Notes on a nanobody designed against a Phyllobacteriaceae integrase

The starting design was a nanobody (VHH) that sat against strands and loops of an integrase from Phyllobacteriaceae, possibly a single domain of that protein. All structures here were modelled, so every effect on binding is a prediction and not a measurement.

Target sequence: MAFEGLKLVAAPKQAPTDPASKRRQRLIMQIDHQLYMAEPENVGRKFRGRWWTIDLDGKPTLSIKYGKVPLELAKGKHAIACSDMTGVVDALKKAREAAIEGTFDSQLTVVSEQVRARFKKGR

Starting design: QLQLVESGGGLVQAGGSMRLSCAASGSIIDYIMGWHRQAPGKQRELVAAIIGDRIKYDDSVKGRFTISRDNTKNTVYLQMNSLKVEDTAVYYCARSGPDGEPGFKYWGQGTQVTVSS

Backbone model:
């Protein structure tokens, strides 16, 4: 018996999470996935959904995204020019800290409403 | 492993022209191909790069140099016109790695271009 001899209990109650907190947590989880893909042993692997592209000079440009939408990082700026993957990782960590502090919360609300409107329309 | 072999370098008088070739031992179709140069006492710098129909030139060579490629021969070219003494350098052919991997990963041994006044 896989669980024989174990004390089984009901799942612990958790505090309710408002939609803004859920969106923030989803962004943080997406950033953590990007950090995983950016690890040296993973960079050359085939992944879908990388947030960075390689420019003609061989250098990466990173966007912080929610869904497929690049978030605004400063007025009119939606990407980060990095020198190498160390720079990409550093930028991802800074975006993670900004997400924790709520820097993107208003944008996440706007993007979420746009996605919901599309879904109700039937795609 | 992918090999890149430059040819076409040599001595040329200022105002002259020269064409460099870079033969790749494998496909170049989906990769950034670049020409870099390193002059004595300077850091290596990107001169020109190409992927598909997208091209980038360093400002110092715009209007004088033309990068092109022949995918059926896995060959990249650099046509250099109106050469100046400051174009003197070792010229390197380079190819990018797989999608998502930054930097140029494969390099030729280089070919010397010397522009005399």
């Amino acid at each position: 018996m896989a669980f024989e001899g174990l004390k089984l209990v009901a799942a612990p109650k958790q505090a309710p999470t408002d939609p803004a907190s859920k969106r923030r947590q989803r962004l943080i989880m997406q950033i953590d996935h990007q950090l995983y893909m950016a690890e040296p042993e993973n960079v050359g692997r085939k992944f879908r959904g990388r947030w960075w592209t390689i420019d003609l000079d061989g250098k990466p440009t990173l966007s912080i995204k929610y869904g497929k939408v690049p978030l605004e990082l400063a007025k009119g700026k939606h990407a980060i020019a990095c020198s190498d993957m160390t720079g990409v990782v550093d930028a991802l960590k800074k975006a993670r800290e900004a997400a924790i502090e709520g820097t993107f919360d208003s944008q996440l609300t706007v993007v979420s409403e746009q996605v919901r409107a599309r879904f109700k329309k039937g795609r | 492993q992918l090999q890149l072999v430059e040819s076409g370098g040599g001595l040329v008088q200022a105002g002259g022209s020269m064409r460099l070739s870079c033969a790749a031992s494998g496909s170049i179709i989906d990769y950034i191909m670049g020409w870099h140069r390193q002059a004595p006492g300077k850091q290596r710098e990107l001169v020109a790069a190409i992927i598909g129909d997208r091209i980038k030139y360093d400002d110092s060579v715009k209007g004088r140099f033309t990068i092109s490629r022949d995918n059926t021969k896995n060959t990249v070219y650099l046509q250099m016109n109106s050469l100046k003494v400051e174009d003197t350098a070792v010229y390197y052919c380079a190819r990018s790695g797989p999608d998502g991997e930054p930097g140029f990963k494969y390099w030729g041994q280089g070919t010397q271009v010397t522009v005399s006044s």

Residues are numbered sequentially along each chain, not by an antibody scheme. Binder Ile32 in CDR1 and Ala49, Ile51, Arg54 and Lys56 in CDR2 gathered around target Leu56. Target Asp57 formed a salt bridge with binder Lys56 and touched framework Leu46 and CDR3 Phe104. Elsewhere in CDR3, the backbones of Gly100 and Gly103 hydrogen-bonded to target Trp52 and Gly58, respectively. Binder Glu101 rested on target Val43, and binder Pro102 on target Ile54, Pro60 and Met85. Each mutant was made from, and compared with, the best design so far, called the baseline.

1. The first mutant had asparagine in place of Ile32, which lay against target Leu56, and arginine in place of Glu101, which touched target Val43. Predicted affinity decreased sharply. No reliable pose emerged. A polar amide beside leucine and a charge reversal in CDR3 were both plausible causes.

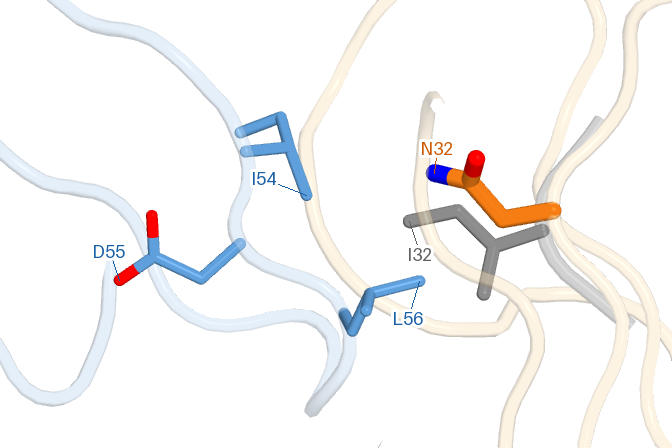
Asparagine (orange) in place of Ile32 (gray), overlaid on the baseline pose, with target Ile54, Asp55 and Leu56 in blue. Dashes in these pictures mark polar contacts in a single prediction; the text follows the consensus of the predictions, so the two can differ.

2. Asparagine went in place of Asp30, a CDR1 residue with no lasting target contact, and threonine in place of CDR2 Ile55, which grazed target Leu56. The modelled interaction was essentially unchanged, and the baseline was kept. The contacts also stayed the same, suggesting that these peripheral positions tolerated neutral polar side chains.

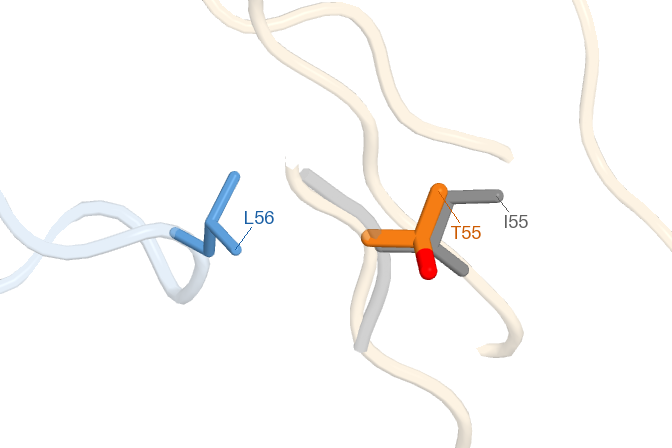
Threonine in place of Ile55, near target Leu56.

3. Methionine was put in place of both Ile32, which contacted target Leu56, and Ile55, which only brushed it. This mutant underperformed in silico, and its placement was uncertain. Methionine is hydrophobic but longer and more flexible than branched isoleucine, so shape may have mattered as well as greasiness.

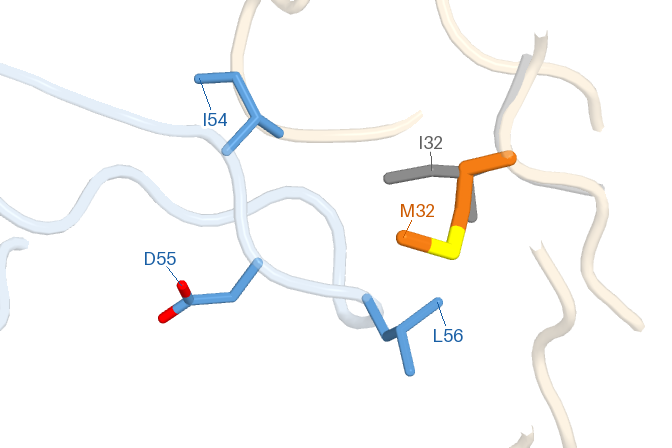
Methionine in place of Ile32, overlaid on the baseline pose by target Ile54, Asp55 and Leu56.

4. CDR2 received isoleucine in place of Ala49 and serine in place of Lys56. Both old residues touched target Leu56, and the lysine also paired with target Asp57. The changes were predicted to weaken binding greatly, leaving no dependable pose. Isoleucine may have crowded the leucine, while serine lacked both the reach and the charge of lysine.

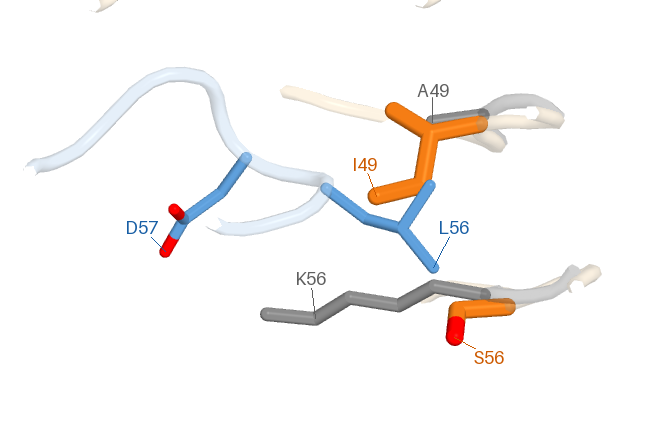
Serine in place of Lys56 and isoleucine in place of Ala49, overlaid on the baseline pose by target Leu56 and Asp57.

5. This mutant carried phenylalanine in place of Arg54 and valine in place of Lys56, replacing basic residues that flanked target Leu56, one of them salt-bridged to target Asp57. The modelled interaction got weaker, and the new contacts could not be assigned. Arginine and lysine can pack through their long carbon chains while their charged tips stay solvated or paired, a combination the hydrophobic replacements probably could not supply.

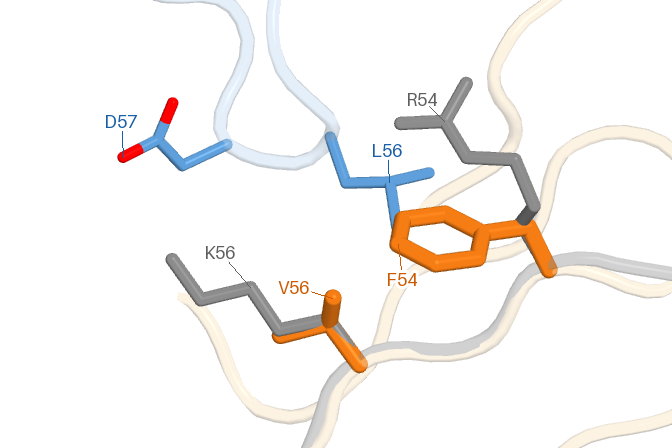
Phenylalanine in place of Arg54 and valine in place of Lys56, overlaid on the baseline pose by target Leu56 and Asp57.

6. Alanine stood in place of Gly103, whose backbone bonded to that of target Gly58, and serine in place of Phe104, which leaned on target Asp57. The mutant underperformed badly in silico and had no well-defined pose. An added methyl group may have disturbed the backbone pairing, or losing the ring may have removed useful packing.

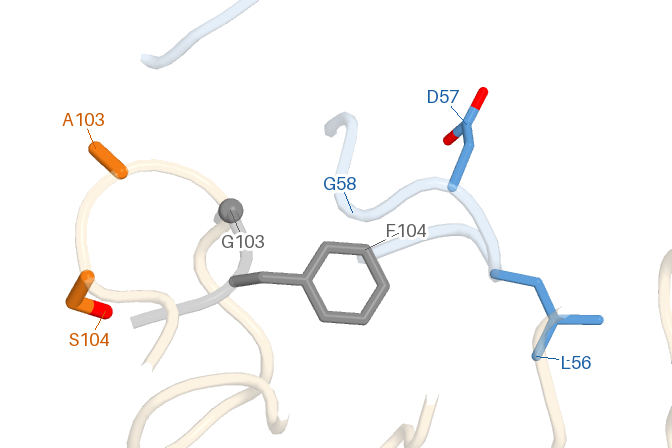
Serine in place of Phe104 and alanine in place of Gly103, overlaid on the baseline pose by target Leu56, Asp57 and Gly58.

7. The changes were glycine in place of CDR3 Asp99, which scarcely reached target Arg50, and tyrosine in place of Glu101, which rested on target Val43. A large decrease in predicted affinity followed, and the complex was too uncertain to interpret. Removing acidic groups near a basic target loop may have been costly, and glycine may also have loosened CDR3.

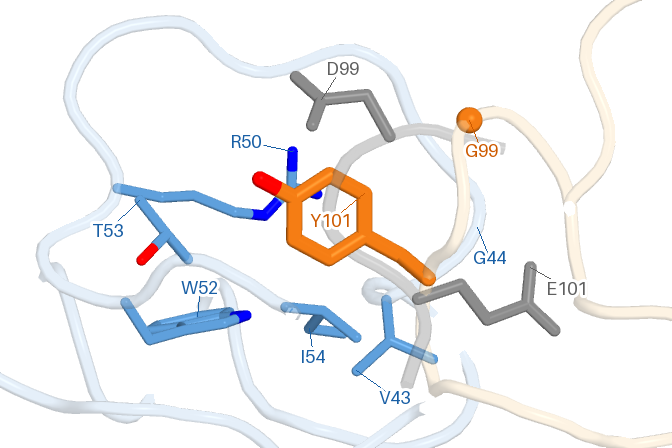
Tyrosine in place of Glu101 and glycine in place of Asp99, with target residues including Val43, Gly44, Arg50 and Trp52.

8. CDR3 took alanine in place of Pro98, which had no consistent target contact, and glutamate in place of Asp99, at the edge of target Arg50. Predicted affinity increased, and the mutant became the baseline. Ala98 now lay against target Gly44, and Glu99 made a backbone hydrogen bond to target Arg50. Removing proline's constraint or lengthening the acidic side chain may have let the loop settle closer.

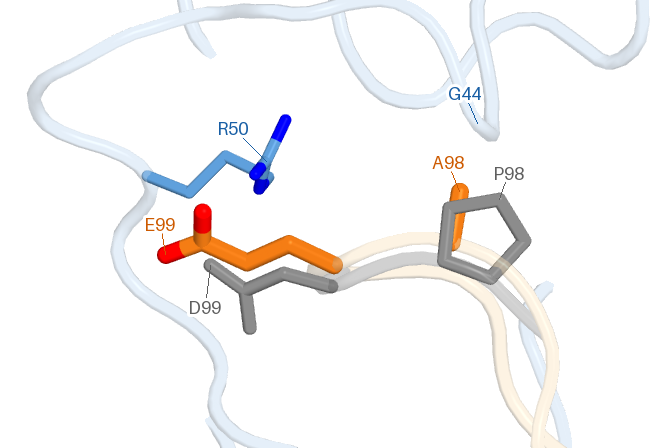
Glutamate in place of Asp99 and alanine in place of Pro98, with target Gly44 and Arg50.

9. Lysine went in place of Ile51, which contacted target Leu56, and asparagine in place of Glu99, which had the backbone bond to target Arg50. The mutant outperformed the baseline in silico, and both changes were carried forward. Lys51 only skimmed the leucine, while Asn99 hydrogen-bonded to the backbone of target Gly44 and lay along target Gly44, Arg45 and Lys46. Binder Gly100 gained a backbone pairing with target Val43, though binder Ala98 and Pro102 eased away from target Gly44 and Ile54, respectively. An amide suits exposed loop backbone, but the gain could also have come from the lysine.

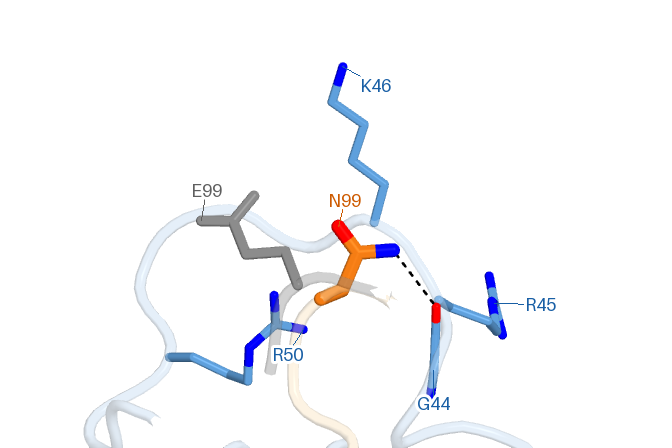
Asparagine in place of Glu99, with target Gly44, Arg45, Lys46 and Arg50.

10. This mutant had valine in place of Ala98, by now in faint contact with target Val43 and Gly44, and tyrosine in place of Pro102, which sat on target Pro60 and Met85. The modelled interaction got much weaker. Val98 touched as lightly as alanine had, and Tyr102 kept proline's partners and added target Asp84, so the contacts did not explain the loss. Proline may have been holding the loop in shape.

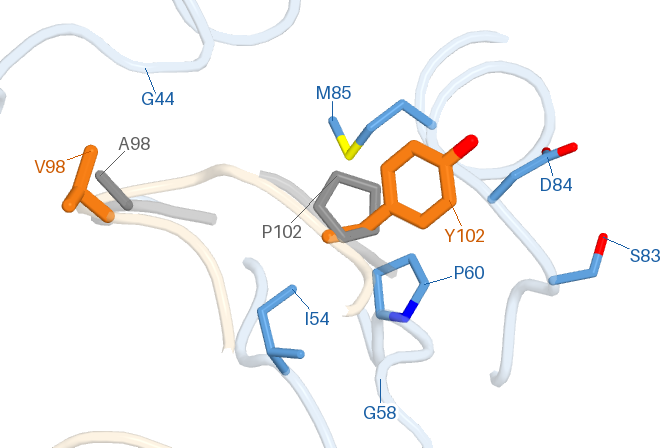
Tyrosine in place of Pro102 and valine in place of Ala98, with target residues including Gly44, Pro60, Asp84 and Met85.

11. Valine was put in place of CDR2 Ile50, which grazed target Leu56, and lysine in place of Phe104, which in this baseline brushed target Leu56, Asp57 and Gly58. The pair was predicted to weaken binding severely, and no trustworthy pose was found. The aromatic ring may have mattered more than its light contacts implied, or the smaller valine may have unsettled CDR2.

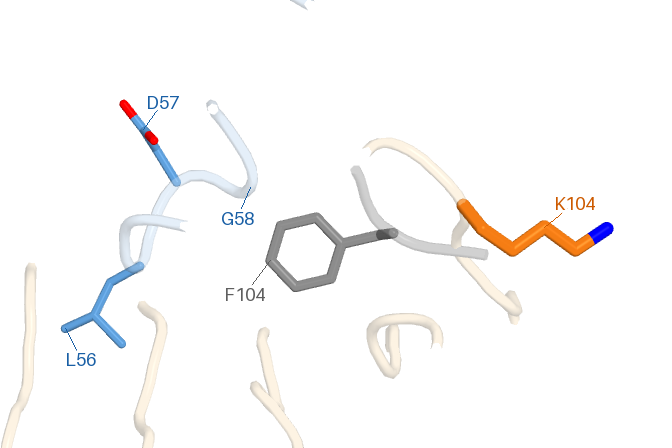
Lysine in place of Phe104, overlaid on the baseline pose by target Leu56, Asp57 and Gly58.

12. Tryptophan stood in place of Lys56, which lay against target Leu56 and Asp57, and glutamine in place of Asn99, which bonded to target Gly44 and touched target Arg45 and Lys46. Predicted affinity decreased steeply. The nanobody could not be placed reliably. The indole may have been too bulky for its site, or the longer amide may have missed its backbone partner.

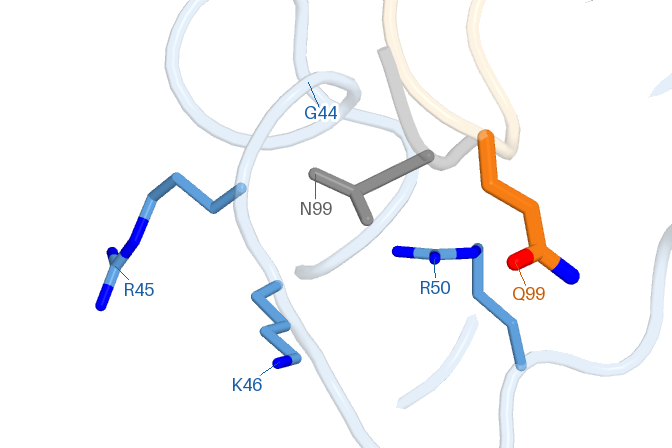
Glutamine in place of Asn99, overlaid on the baseline pose by target Gly44, Arg45, Lys46 and Arg50.

13. CDR3 received glycine in place of Ser96, which had no stable target contact, and tyrosine in place of Phe104, which lightly touched target Leu56, Asp57 and Gly58. The modelled interaction got stronger, making this mutant the baseline. Gly96 still lacked a regular partner, but Tyr104 hydrogen-bonded to the backbone of target Leu56, and binder Asn99 gained a backbone bond to target Arg50. Binder Gly100 lost its pairing with target Val43, and binder Glu101 and Pro102 lost packing against target Gly44 and Pro60, respectively. Adding a hydroxyl while keeping the ring probably helped, although glycine may have contributed by letting the loop adjust.

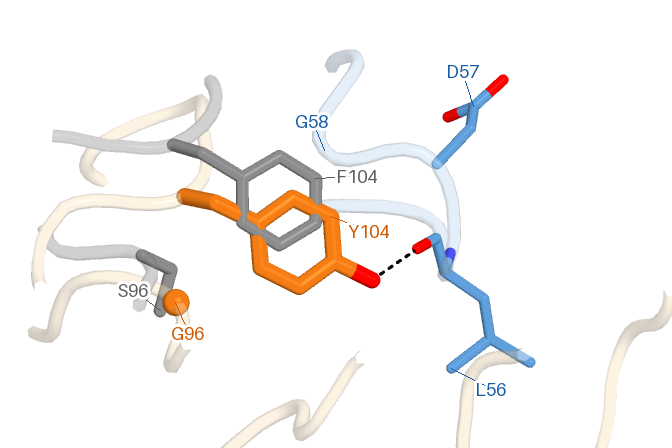
Tyrosine in place of Phe104 and glycine in place of Ser96, with target Leu56, Asp57 and Gly58.

14. The changes were valine in place of Ile55, on the fringe of target Leu56, and arginine in place of Pro102, now seated on target Ile54 and Met85. The mutant underperformed by a wide margin in silico, with no convincing pose. Since threonine had been tolerated at binder position 55, the likelier cause was a long, charged side chain where a compact ring had met a hydrophobic patch.

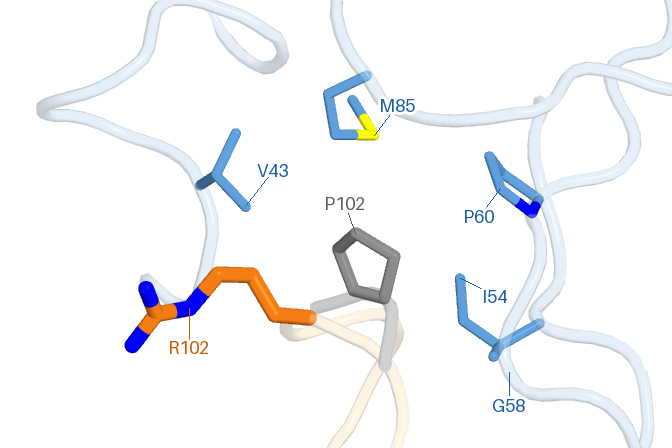
Arginine in place of Pro102, overlaid on the baseline pose by target residues including Ile54, Pro60 and Met85.

15. Threonine went in place of Ile55, which grazed target Leu56, and glutamate in place of Asn99, which ran along target Gly44 to Lys46 and bonded to target Gly44 and Arg50. Predicted affinity held about level, and the baseline stayed. Thr55 still only grazed the leucine. Glu99 kept just the backbone bond to target Arg50, while binder Ala98 and Pro102 regained target Gly44 and Pro60, respectively. That packing may have offset the lost contacts, which cautioned against crediting asparagine alone in mutant 9.

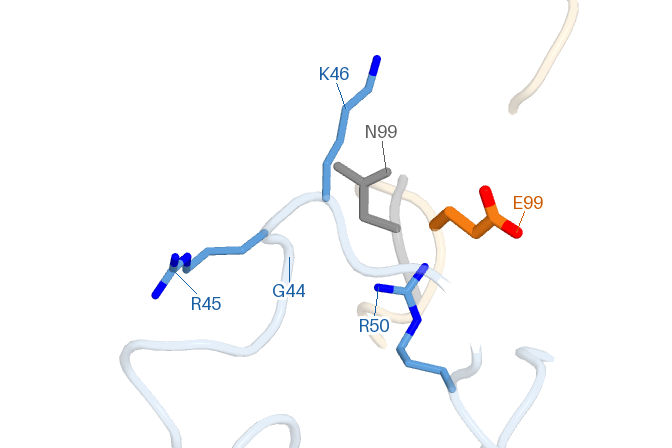
Glutamate in place of Asn99, with target Gly44, Arg45, Lys46 and Arg50.

16. This mutant carried aspartate in place of Asn99, which engaged target Gly44 to Lys46 and Arg50, and tryptophan in place of Tyr104, which bonded to the backbone of target Leu56. Together they were predicted to weaken binding. Asp99 retained only the backbone bond to target Arg50, Trp104 rested on target Asp57, and binder Pro102 regained target Pro60. Losing the hydrogen bonds to target Gly44 and Leu56 may have been responsible, as aspartate lacks the amide donor and tryptophan the hydroxyl.

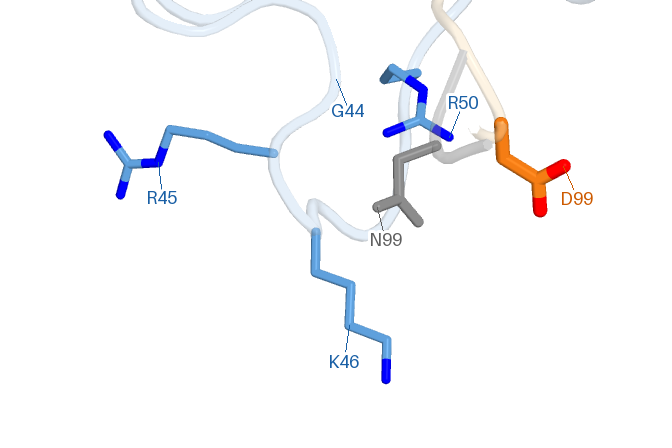
Aspartate in place of Asn99, with target Gly44, Arg45, Lys46 and Arg50.

17. CDR2 took tryptophan in place of Arg54 and phenylalanine in place of Lys56, where both old side chains lay against target Leu56. The modelled interaction got far weaker, and the pose was unresolved. As in mutant 5, hydrophobic replacements may have fitted less well than flexible, charged chains.

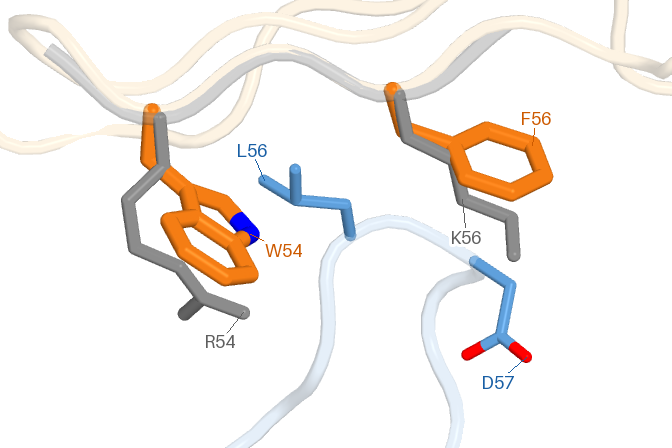
Tryptophan in place of Arg54 and phenylalanine in place of Lys56, overlaid on the baseline pose by target Leu56 and Asp57.

The best design overall was mutant 13, which far outperformed the starting design in silico and had a confidently modelled interface. It carried Lys51, Gly96, Ala98, Asn99 and Tyr104.

Final design: QLQLVESGGGLVQAGGSMRLSCAASGSIIDYIMGWHRQAPGKQRELVAAIKGDRIKYDDSVKGRFTISRDNTKNTVYLQMNSLKVEDTAVYYCARGGANGEPGYKYWGQGTQVTVSS

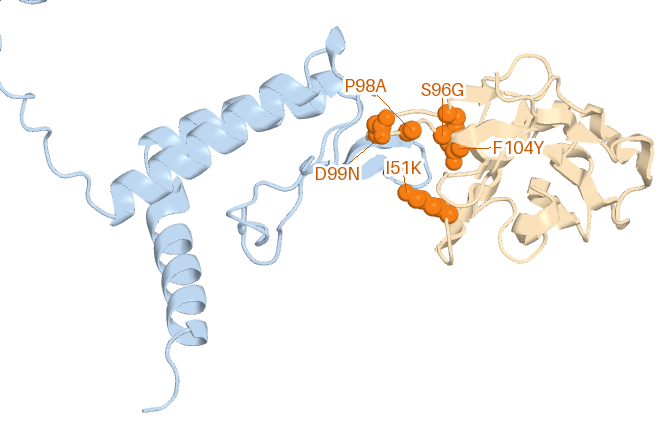
The final complex, with the target in pale blue, the binder in pale orange and the side chains that differ from the start as orange spheres.

The predictions favored a binder that surrounded target Leu56 with branched Ile32, small Ala49 and long, basic Arg54 and Lys56, with framework Leu46 against target Asp57. In CDR3 they favored keeping Gly100 and Gly103 for backbone bonds to target Trp52 and Gly58, Glu101 against target Val43, and compact Pro102 on target Ile54 and Met85. They also favored alanine at binder position 98, asparagine or glutamate at 99 beside the target's basic loop, and tyrosine at 104 to reach the target backbone. Because changes came in pairs, each single-position preference remained an inference.

Binder positions 30 and 55 appeared to accept neutral polar residues. The changes to avoid, all seen in mutants with lower predicted affinity, were replacing Ile32, putting larger or more hydrophobic side chains at 49, 54 and 56, putting arginine or tyrosine at 101 or 102, and giving up the aromatic ring at 104 or enlarging it to tryptophan.